A loop glutamate, flanked by a hydrophobic patch, marked the site on the cell shape determination protein CcmA from Halalkalibacter, where both chains of an antibody Fv reached it. All structures and binding outcomes described here were computed, and none was measured.

Target: MNMISTNGQEEDMVIECDTLLTGTFNGNLTVLPGAKLCLDALLHGDLYLKKNSIVTIQSTIVGNIYNEGARVELMGLVEGEMIEV

Starting design: VH: DVQLQESGPSLVKPSQTLSLTCSVTGDSIKNSAYSWIRKFPGNRLEYMGYVFHDGRTFYNPSLKSRISITRDTSKNQYYLDLNSVTTEDTATYYCANNRLDYWGQGTLVTVSA VL: DIVLTQSPATLSVTPGNSVSLSCRASQSIEDGLHWYQQKSHESPRLLIKYVDRLESGIPSRFRGRGRGTRFRLSINSVETEDFGMYFCQQHYTVPLTFGGGTKLEIK

Predicted structure:
């Protein structure tokens, strides 16, 4: 499992393998097919989920979720919309 | 702009179910997520839970065995059911969106015999 | 649950003076702190979201700062319409939680 802690730098990130993300993330995240993201970070950005990805949301997403057929486990809060693409 | 308005009984007897309606205008509830919050005498605010626009819910663990939040997207309304109430559930109940930037005016519900 | 502790409980001020209100979180909430005003017989009004982002229509005399566990709301030159209750609220994770409030009252 990849463990990443961020402190609010603005940049987009692609999640290619199973990852735990904590802290504050300012940017968009993309979760590739077959990857699982445990999102325990305050996300100031959008979340892009590819087919056959998995996300567990533990904190707050300020933006939208663009879901291309991923499994979403919502245990936190989403301020935006979940949009099926 | 989004407008929210609570409606329901102002008096409920102990052991009954407290049932409230939130009517939403200016937004479709199938596009947004909505919450219930209550304010006790003495100015303590408690977040009760939400219903997400796809129907998923979160309930505060302090209430999870007693609380149900549902919705009717055709009426653009969402609902609070709080079972087995006691006098400690006397509070002003607010509906709000999940950003908590739009609030209803609040409705006082008194639980007494 | 994340506990938010506000201080002082009551703050008496003459209009024209400036004040600062404190909010302390029991654990880090990053920048996930909001401030609300509630006047008698009204619903809460969001003033500031995510520490320092002033909501539309809120006067610039309101300012927020902080990160992690310690946060402040400042009001420069308090006006008569500013009296009422002020709540901090963490928007970092569920259940969302509120501070116990600070009452701002006329001296």
């Amino acid at each position: 499992m990849n463990m990443i802690s961020t402190n609010g730098q603005e940049e987009d990130m692609v999640i290619e393998c199973d990852t735990l993300l904590t802290g504050t993330f300012n940017g968009n995240l993309t979760v590739l097919p077959g990857a699982k993201l445990c999102l325990d970070a305050l996300l100031h950005g959008d979340l892009y989920l590819k087919k056959n990805s998995i996300v567990t949301i533990q904190s707050t997403i300020v933006g939208n979720i663009y879901n291309e057929g991923a499994r979403v486990e919502l245990m936190g809060l989403v301020e935006g919309e979940m949009i099926e693409v | 702009d989004v407008q929210l308005q609570e409606s329901g009984p102002s008096l409920v007897k102990p052991s009954q179910t407290l049932s409230l309606t939130c009517s939403v205008t200016g937004d479709s509830i199938k596009n947004s997520a909505y919450s219930w919050i209550r304010k006790f005498p003495g100015n303590r605010l408690e977040y009760m839970g939400y219903v997400f626009h796809d129907g998923r819910t979160f309930y505060n663990p302090s209430l999870k065995s007693r609380i149900s939040i549902t919705r009717d997207t055709s009426k653009n309304q969402y609902y609070l059911d709080l079972n087995s109430v006691t006098t400690e559930d006397t509070a002003t109940y607010y509906c709000a969106n999940n950003r908590l930037d739009y609030w209803g005016q609040g409705t006082l519900v008194t639980v007494s015999a | 649950d994340i506990v938010l502790t506000q201080s002082p409980a009551t703050l008496s001020v003459t209009p024209g003076n400036s004040v600062s209100l404190s909010c302390r979180a029991s654990q880090s909430i990053e920048d996930g702190l909001h401030w609300y005003q509630q006047k008698s017989h009204e619903s809460p009004r969001l003033l500031i979201k995510y520490v320092d982002r002033l909501e539309s229509g809120i006067p610039s005399r309101f300012r927020g700062r902080g990160r992690g566990t310690r946060f402040r709301l400042s009001i420069n030159s308090v006006e008569t319409e500013d009296f009422g209750m002020y709540f901090c609220q963490q928007h970092y994770t569920v259940p969302l939680t509120f501070g116990g409030g600070t009452k701002l009252e006329i001296k």

Antibody residues carry H: (heavy) or L: (light), target residues have no prefix, and numbering is sequential along each chain. Each variant was compared with the working design, the best so far.

The first variant, H:Y50->L + L:V94->P, replaced a CDR-H2 tyrosine that touched L74 and L77 and hydrogen-bonded to the G76 backbone, and a CDR-L3 valine against G76 and L77. It came out far behind in the prediction. Proline kept the valine's contacts, but leucine reached only L77, suggesting that the ring was missed.

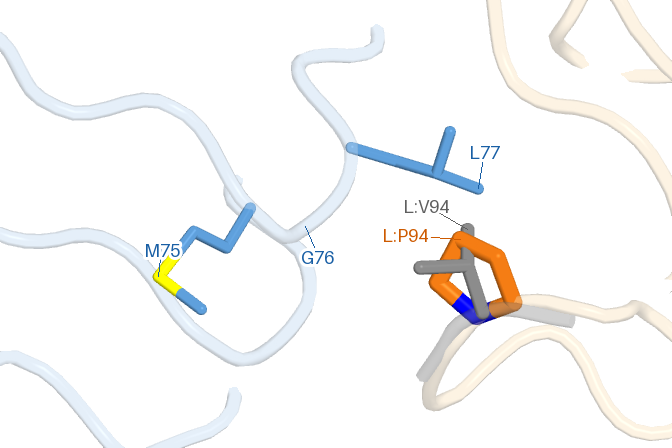
L:V94->P beside M75, G76 and L77, with the old side chain gray, the new one orange and target residues blue. In every panel, a dashed line is a polar contact in that particular model; some don't hold up in repeat predictions, and the text doesn't count them.

H:Y50->F + H:D54->V + H:R56->N + L:Y50->W changed that tyrosine, an aspartate grazing M82, an arginine against V72 and L74, and a CDR-L2 tyrosine covering L42, H44, V62 and the loop glutamate, E79. The prediction put it behind. Both new rings kept hydrophobic contacts, but hydrogen bonds to E79 and the G76 and V72 backbones disappeared, a plausible cost.

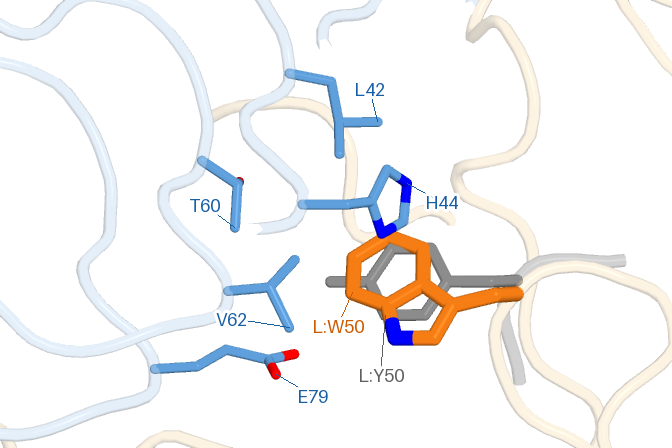
L:Y50->W with L42, H44, T60, V62 and E79.

H:R99->K + L:H91->G altered two partners of E79, a salt-bridging CDR-H3 arginine and a hydrogen-bonding CDR-L3 histidine. The variant came out about level and was not kept. Both interactions were lost, but L:K49 formed a salt bridge to E79, perhaps compensating.

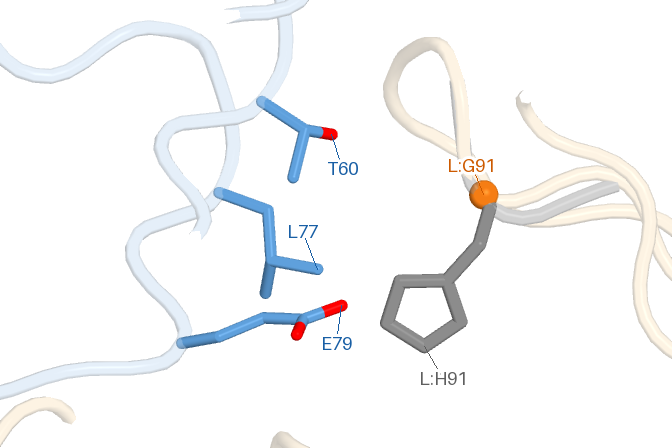
L:H91->G with T60, L77 and E79.

H:Y50->I + H:F52->Q removed two CDR-H2 rings that together covered L74, L77, V78 and M82. This pair fell far behind in the prediction. Isoleucine only brushed L77 and glutamine retained just L74, probably leaving the hydrophobic patch poorly covered.

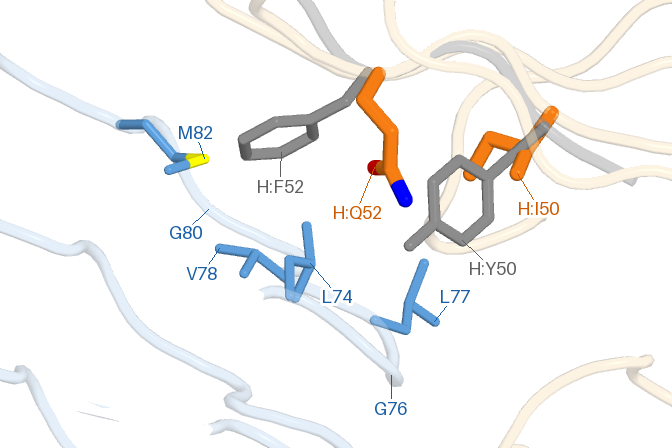
H:Y50->I + H:F52->Q with L74, G76, L77, V78, G80 and M82.

H:N31->Y + H:Y50->I + L:Y50->V + L:V94->I replaced a CDR-H1 asparagine grazing E81, two neighbours of L77, and the tyrosine bonded to E79. It came out far behind, with no reliable placement on the target. Contacts therefore could not explain the result, though losing both tyrosines was a likely burden.

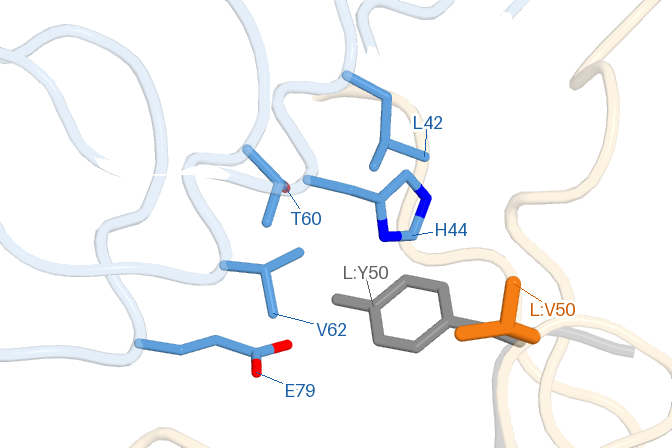
L:Y50->V, overlaid on the earlier design's pose, with L42, H44, T60, V62 and E79.

In CDR-H1, H:N31->R + H:S32->K exchanged the asparagine near E81 and a serine without lasting target contact. The variant came out ahead in the prediction and became the working design. Arginine formed a salt bridge with E81, which lysine only skimmed. Positive charge beside this acidic stretch probably helped, although neither substitution was tested alone.

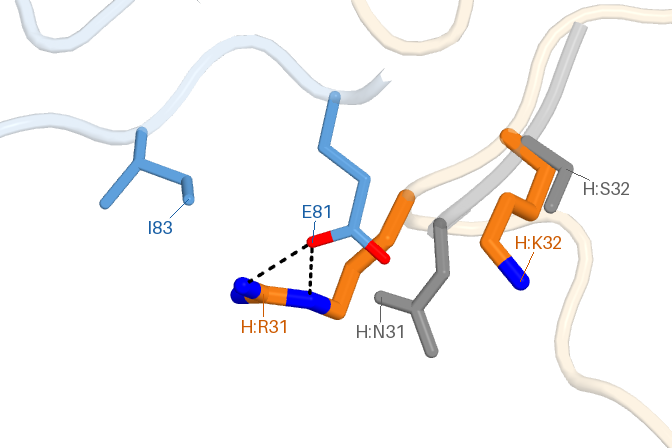
H:N31->R + H:S32->K with E81 and I83.

H:R31->I + H:F52->Q + L:E30->D + L:R53->F changed the new arginine, the ring over L74, V78 and M82, a CDR-L1 glutamate bonded to T24, and an arginine grazing H44. The prediction placed it far behind. Aspartate preserved the T24 bond, but isoleucine and phenylalanine found no stable partner, and glutamine again reached only L74. The lost salt bridge and thinner packing were likely causes.

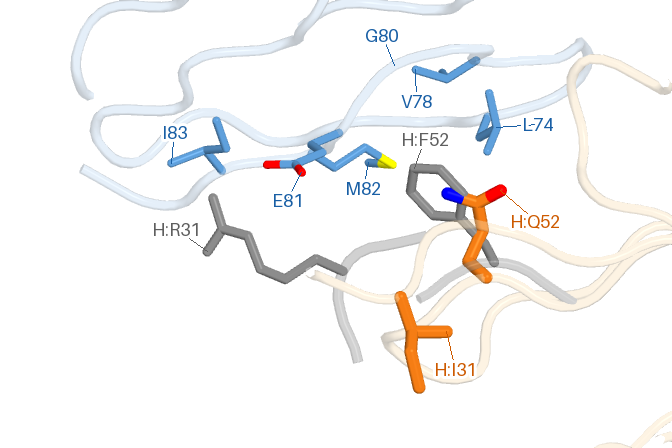
H:R31->I + H:F52->Q with L74, V78, G80, E81, M82 and I83.

H:A33->Q + H:N98->P + L:D31->E + L:Y92->L replaced an unengaged CDR-H1 alanine, a CDR-H3 asparagine against L77, a CDR-L1 aspartate bonded to H44, and a CDR-L3 tyrosine against L42 and S59. It came out ahead, and all four substitutions were carried forward. Glutamine lay against L77 and V78 and hydrogen-bonded to the V78 backbone, while proline met E79. Glutamate kept the H44 bond and reached L42, and leucine preserved the tyrosine's contacts. H:R31 also gained a backbone-to-backbone bond with M82. The broader CDR-H1 contact may explain the gain, but no substitution was isolated.

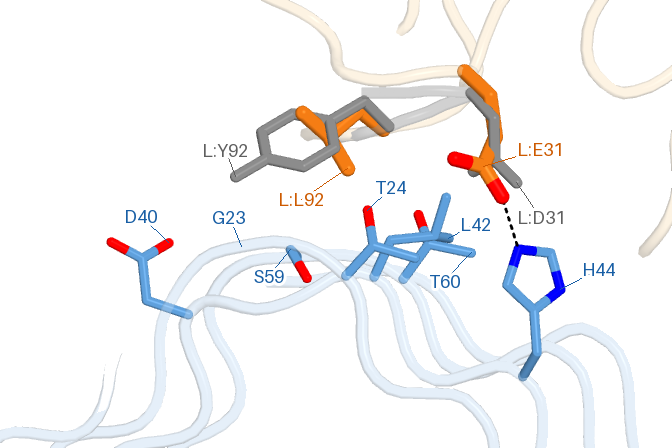
L:D31->E + L:Y92->L with G23, T24, D40, L42, H44, S59 and T60.

H:R99->F + L:E30->M + L:Y50->D + L:H91->S changed three partners of E79 and one of T24. The variant landed far behind in the prediction, and its binding position was uncertain. Stripping E79 of partners while placing an aspartate nearby plausibly left like charges facing each other.

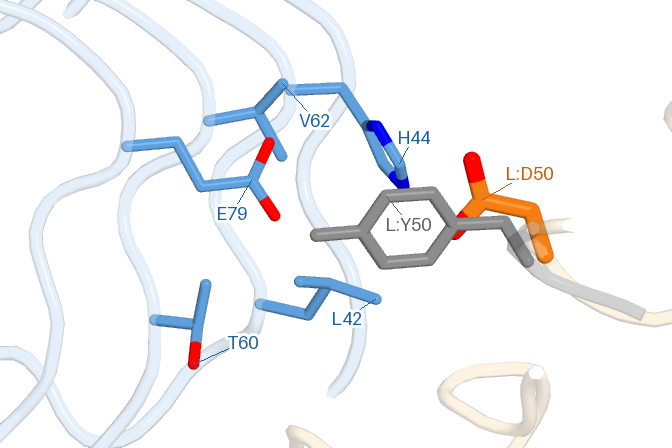
L:Y50->D, overlaid on the earlier design's pose, with L42, H44, T60, V62 and E79.

H:F52->W + H:H53->N + H:P98->Y + L:E31->F altered the ring on the hydrophobic patch, a CDR-H2 histidine touching M82 and bonded to E84, the proline at E79, and the glutamate at H44. It too came out far behind. No dependable complex emerged, so crowding by three larger aromatics remained a guess.

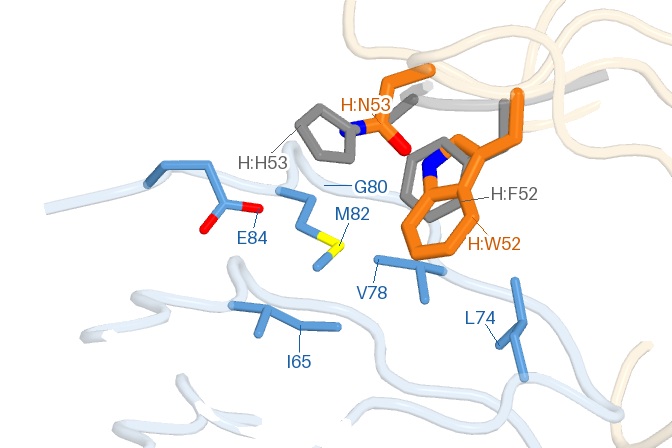
H:F52->W + H:H53->N with I65, L74, V78, G80, M82 and E84.

H:Y34->W + L:H91->G replaced a CDR-H1 tyrosine without stable target contact and the histidine touching L77 and E79. The prediction was essentially unchanged, and the working design stood. Tryptophan stayed unengaged, glycine kept the backbone bond to T60, and L:K49 again paired with E79, suggesting that the histidine side chain was dispensable.

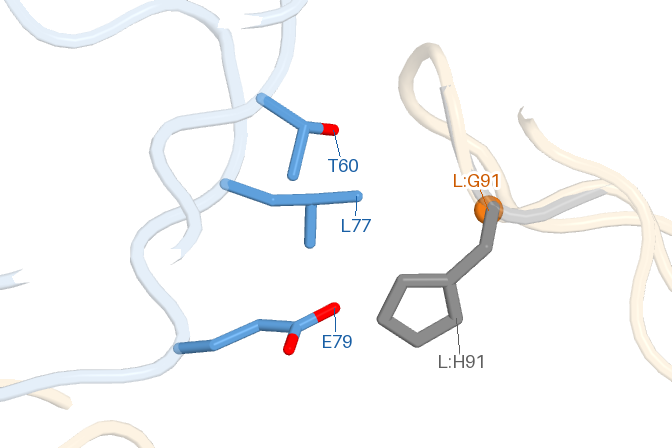
L:H91->G beside T60, L77 and E79.

H:K32->Y + H:H53->W + H:P98->E + L:Y50->L changed the lysine now resting on E81, the histidine at M82 and E84, and two neighbours of E79. This set finished far behind and could not be placed with confidence. The added glutamate may have repelled E79 just as the tyrosine's bond was removed.

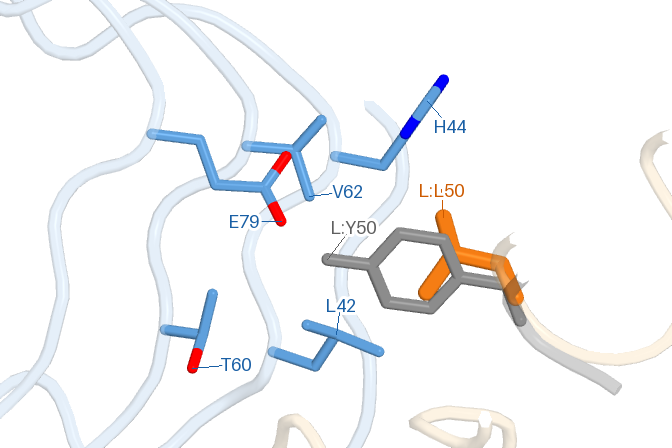
L:Y50->L with L42, H44, T60, V62 and E79.

H:P98->L + L:Y50->F replaced the proline against E79 and removed the hydroxyl bonded to it. The variant came out behind in the prediction. Phenylalanine still covered L42, H44 and V62 but lost E79, leucine met L77 instead, and H:R31 lost its packing against M82 and I83. The hydroxyl probably mattered, though its effect was not separated from the proline's.

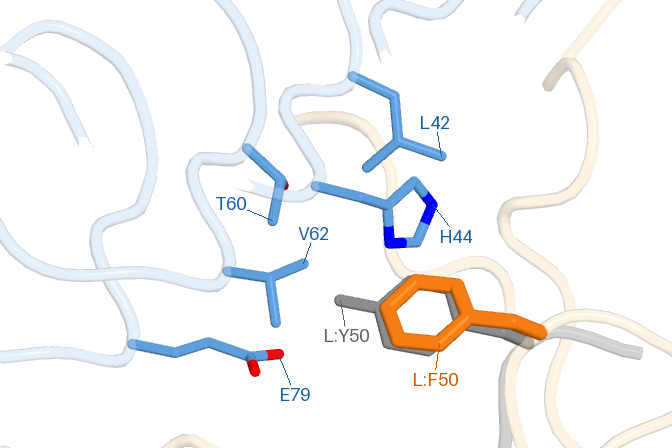
L:Y50->F with L42, H44, T60, V62 and E79.

H:R31->L + H:R99->K exchanged the arginines salt-bridged to E81 and E79. The prediction left it behind the working design. Each new residue still touched its glutamate, but neither formed a salt bridge. Unlike the earlier variant with H:K99, this one gained no bridge from L:K49, so poorer charge pairing was the likely cost.

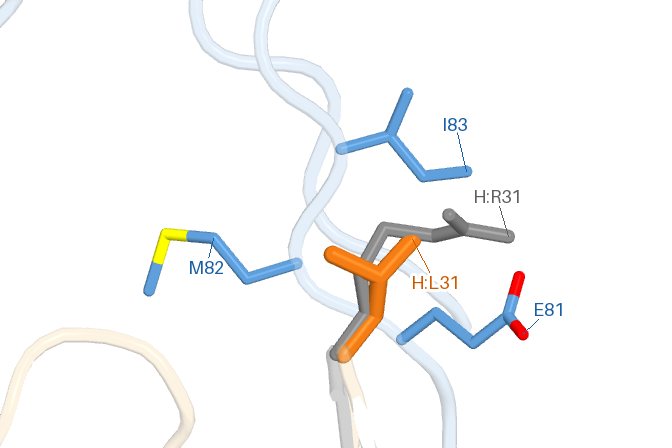
H:R31->L with E81, M82 and I83.

H:Y50->E + H:F52->M + H:R56->L + L:E30->R replaced both rings on the hydrophobic patch and the residues bonded to the V72 backbone and T24. It came out far behind. Glutamate scarcely reached G76 and L77, methionine and leucine touched only M82, and arginine bonded to the D40 backbone. Uncovering L74 and bringing a charge to a nonpolar surface probably both hurt.

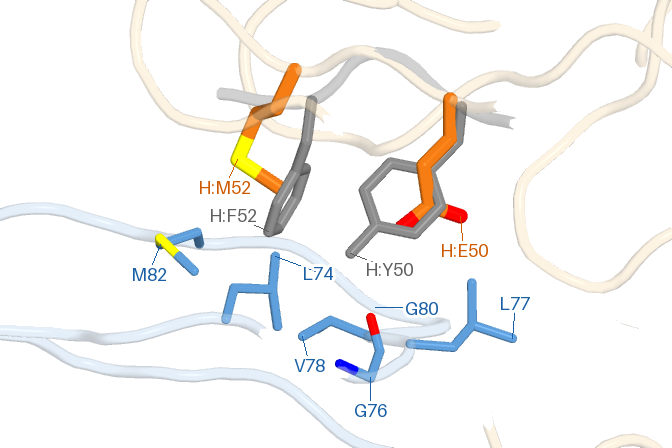
H:Y50->E + H:F52->M with L74, G76, L77, V78, G80 and M82.

H:H53->V + H:P98->H changed the histidine bonded to E84 and the proline against E79. In the prediction, it trailed far behind. Valine kept M82 but lost E84, and H:R31 lost packing against M82 and I83. Yet the new histidine bonded to the E79 backbone and H:K32 gained a salt bridge to E81, so the contacts did not fully explain so large a drop.

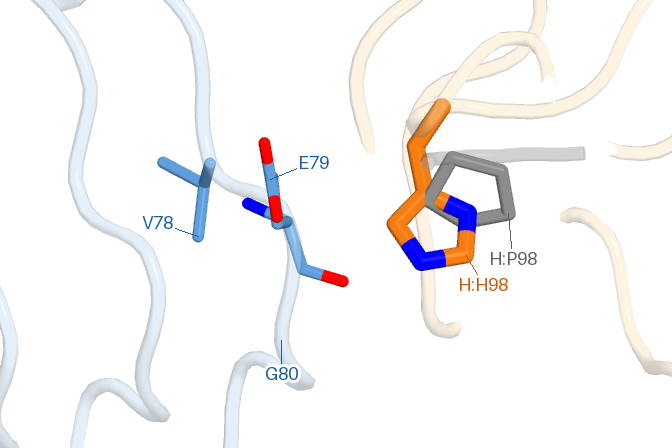
H:P98->H with V78, E79 and G80.

H:F52->L + L:L92->G shrank the ring over L74, V78 and M82 and the leucine against L42 and S59. The variant came out far behind in the prediction. The new leucine missed V78, while glycine lost L42, S59 and one of two backbone bonds to T60. Reduced packing on both chains, and perhaps a more flexible CDR-L3, could account for this.

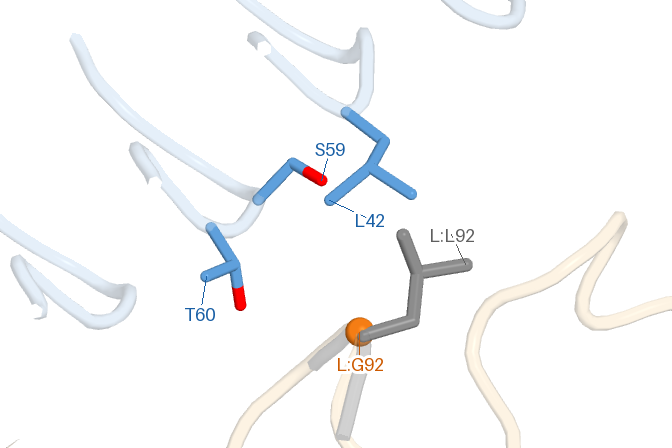
L:L92->G with L42, S59 and T60.

The best design overall carried H:N31->R + H:S32->K + H:A33->Q + H:N98->P + L:D31->E + L:Y92->L. It came out far ahead of the starting design in the prediction, with a confidently modelled interface.

Final design: VH: DVQLQESGPSLVKPSQTLSLTCSVTGDSIKRKQYSWIRKFPGNRLEYMGYVFHDGRTFYNPSLKSRISITRDTSKNQYYLDLNSVTTEDTATYYCANPRLDYWGQGTLVTVSA VL: DIVLTQSPATLSVTPGNSVSLSCRASQSIEEGLHWYQQKSHESPRLLIKYVDRLESGIPSRFRGRGRGTRFRLSINSVETEDFGMYFCQQHLTVPLTFGGGTKLEIK

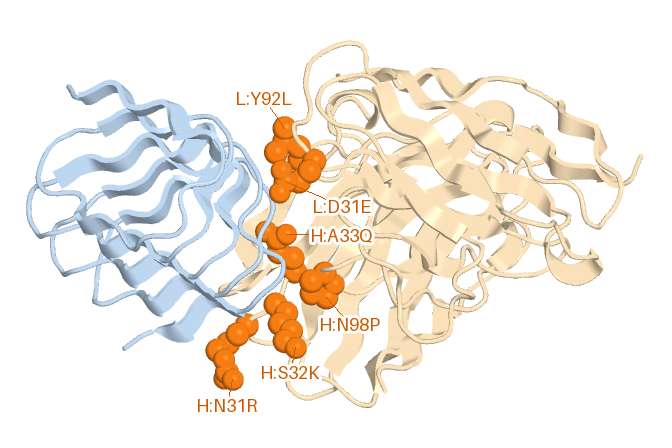
The whole final complex, with the target pale blue, the binder pale orange and side chains that differ from the start as orange spheres.

Taken together, the predictions favored aromatic cover of L74, L77, V78 and M82 by H:Y50 and H:F52, with H:Q33 bonding to the adjoining backbone. Along the acidic stretch they favored positive charges and hydrogen-bond donors: H:R99 and the L:Y50 hydroxyl at E79, H:R31 at E81 and H:H53 at E84. A compact H:P98, an acidic L:E31 at H44 and a hydrophobic L:L92 at L42 completed the preferred interface, while L:H91 tolerated glycine when L:K49 took up E79. Variants fared worse when they shrank the interface rings, removed the L:Y50 hydroxyl, lost salt bridges without replacement, or added acids near E79 or the hydrophobic patch. Because every variant combined substitutions, these preferences for individual positions remained inferences.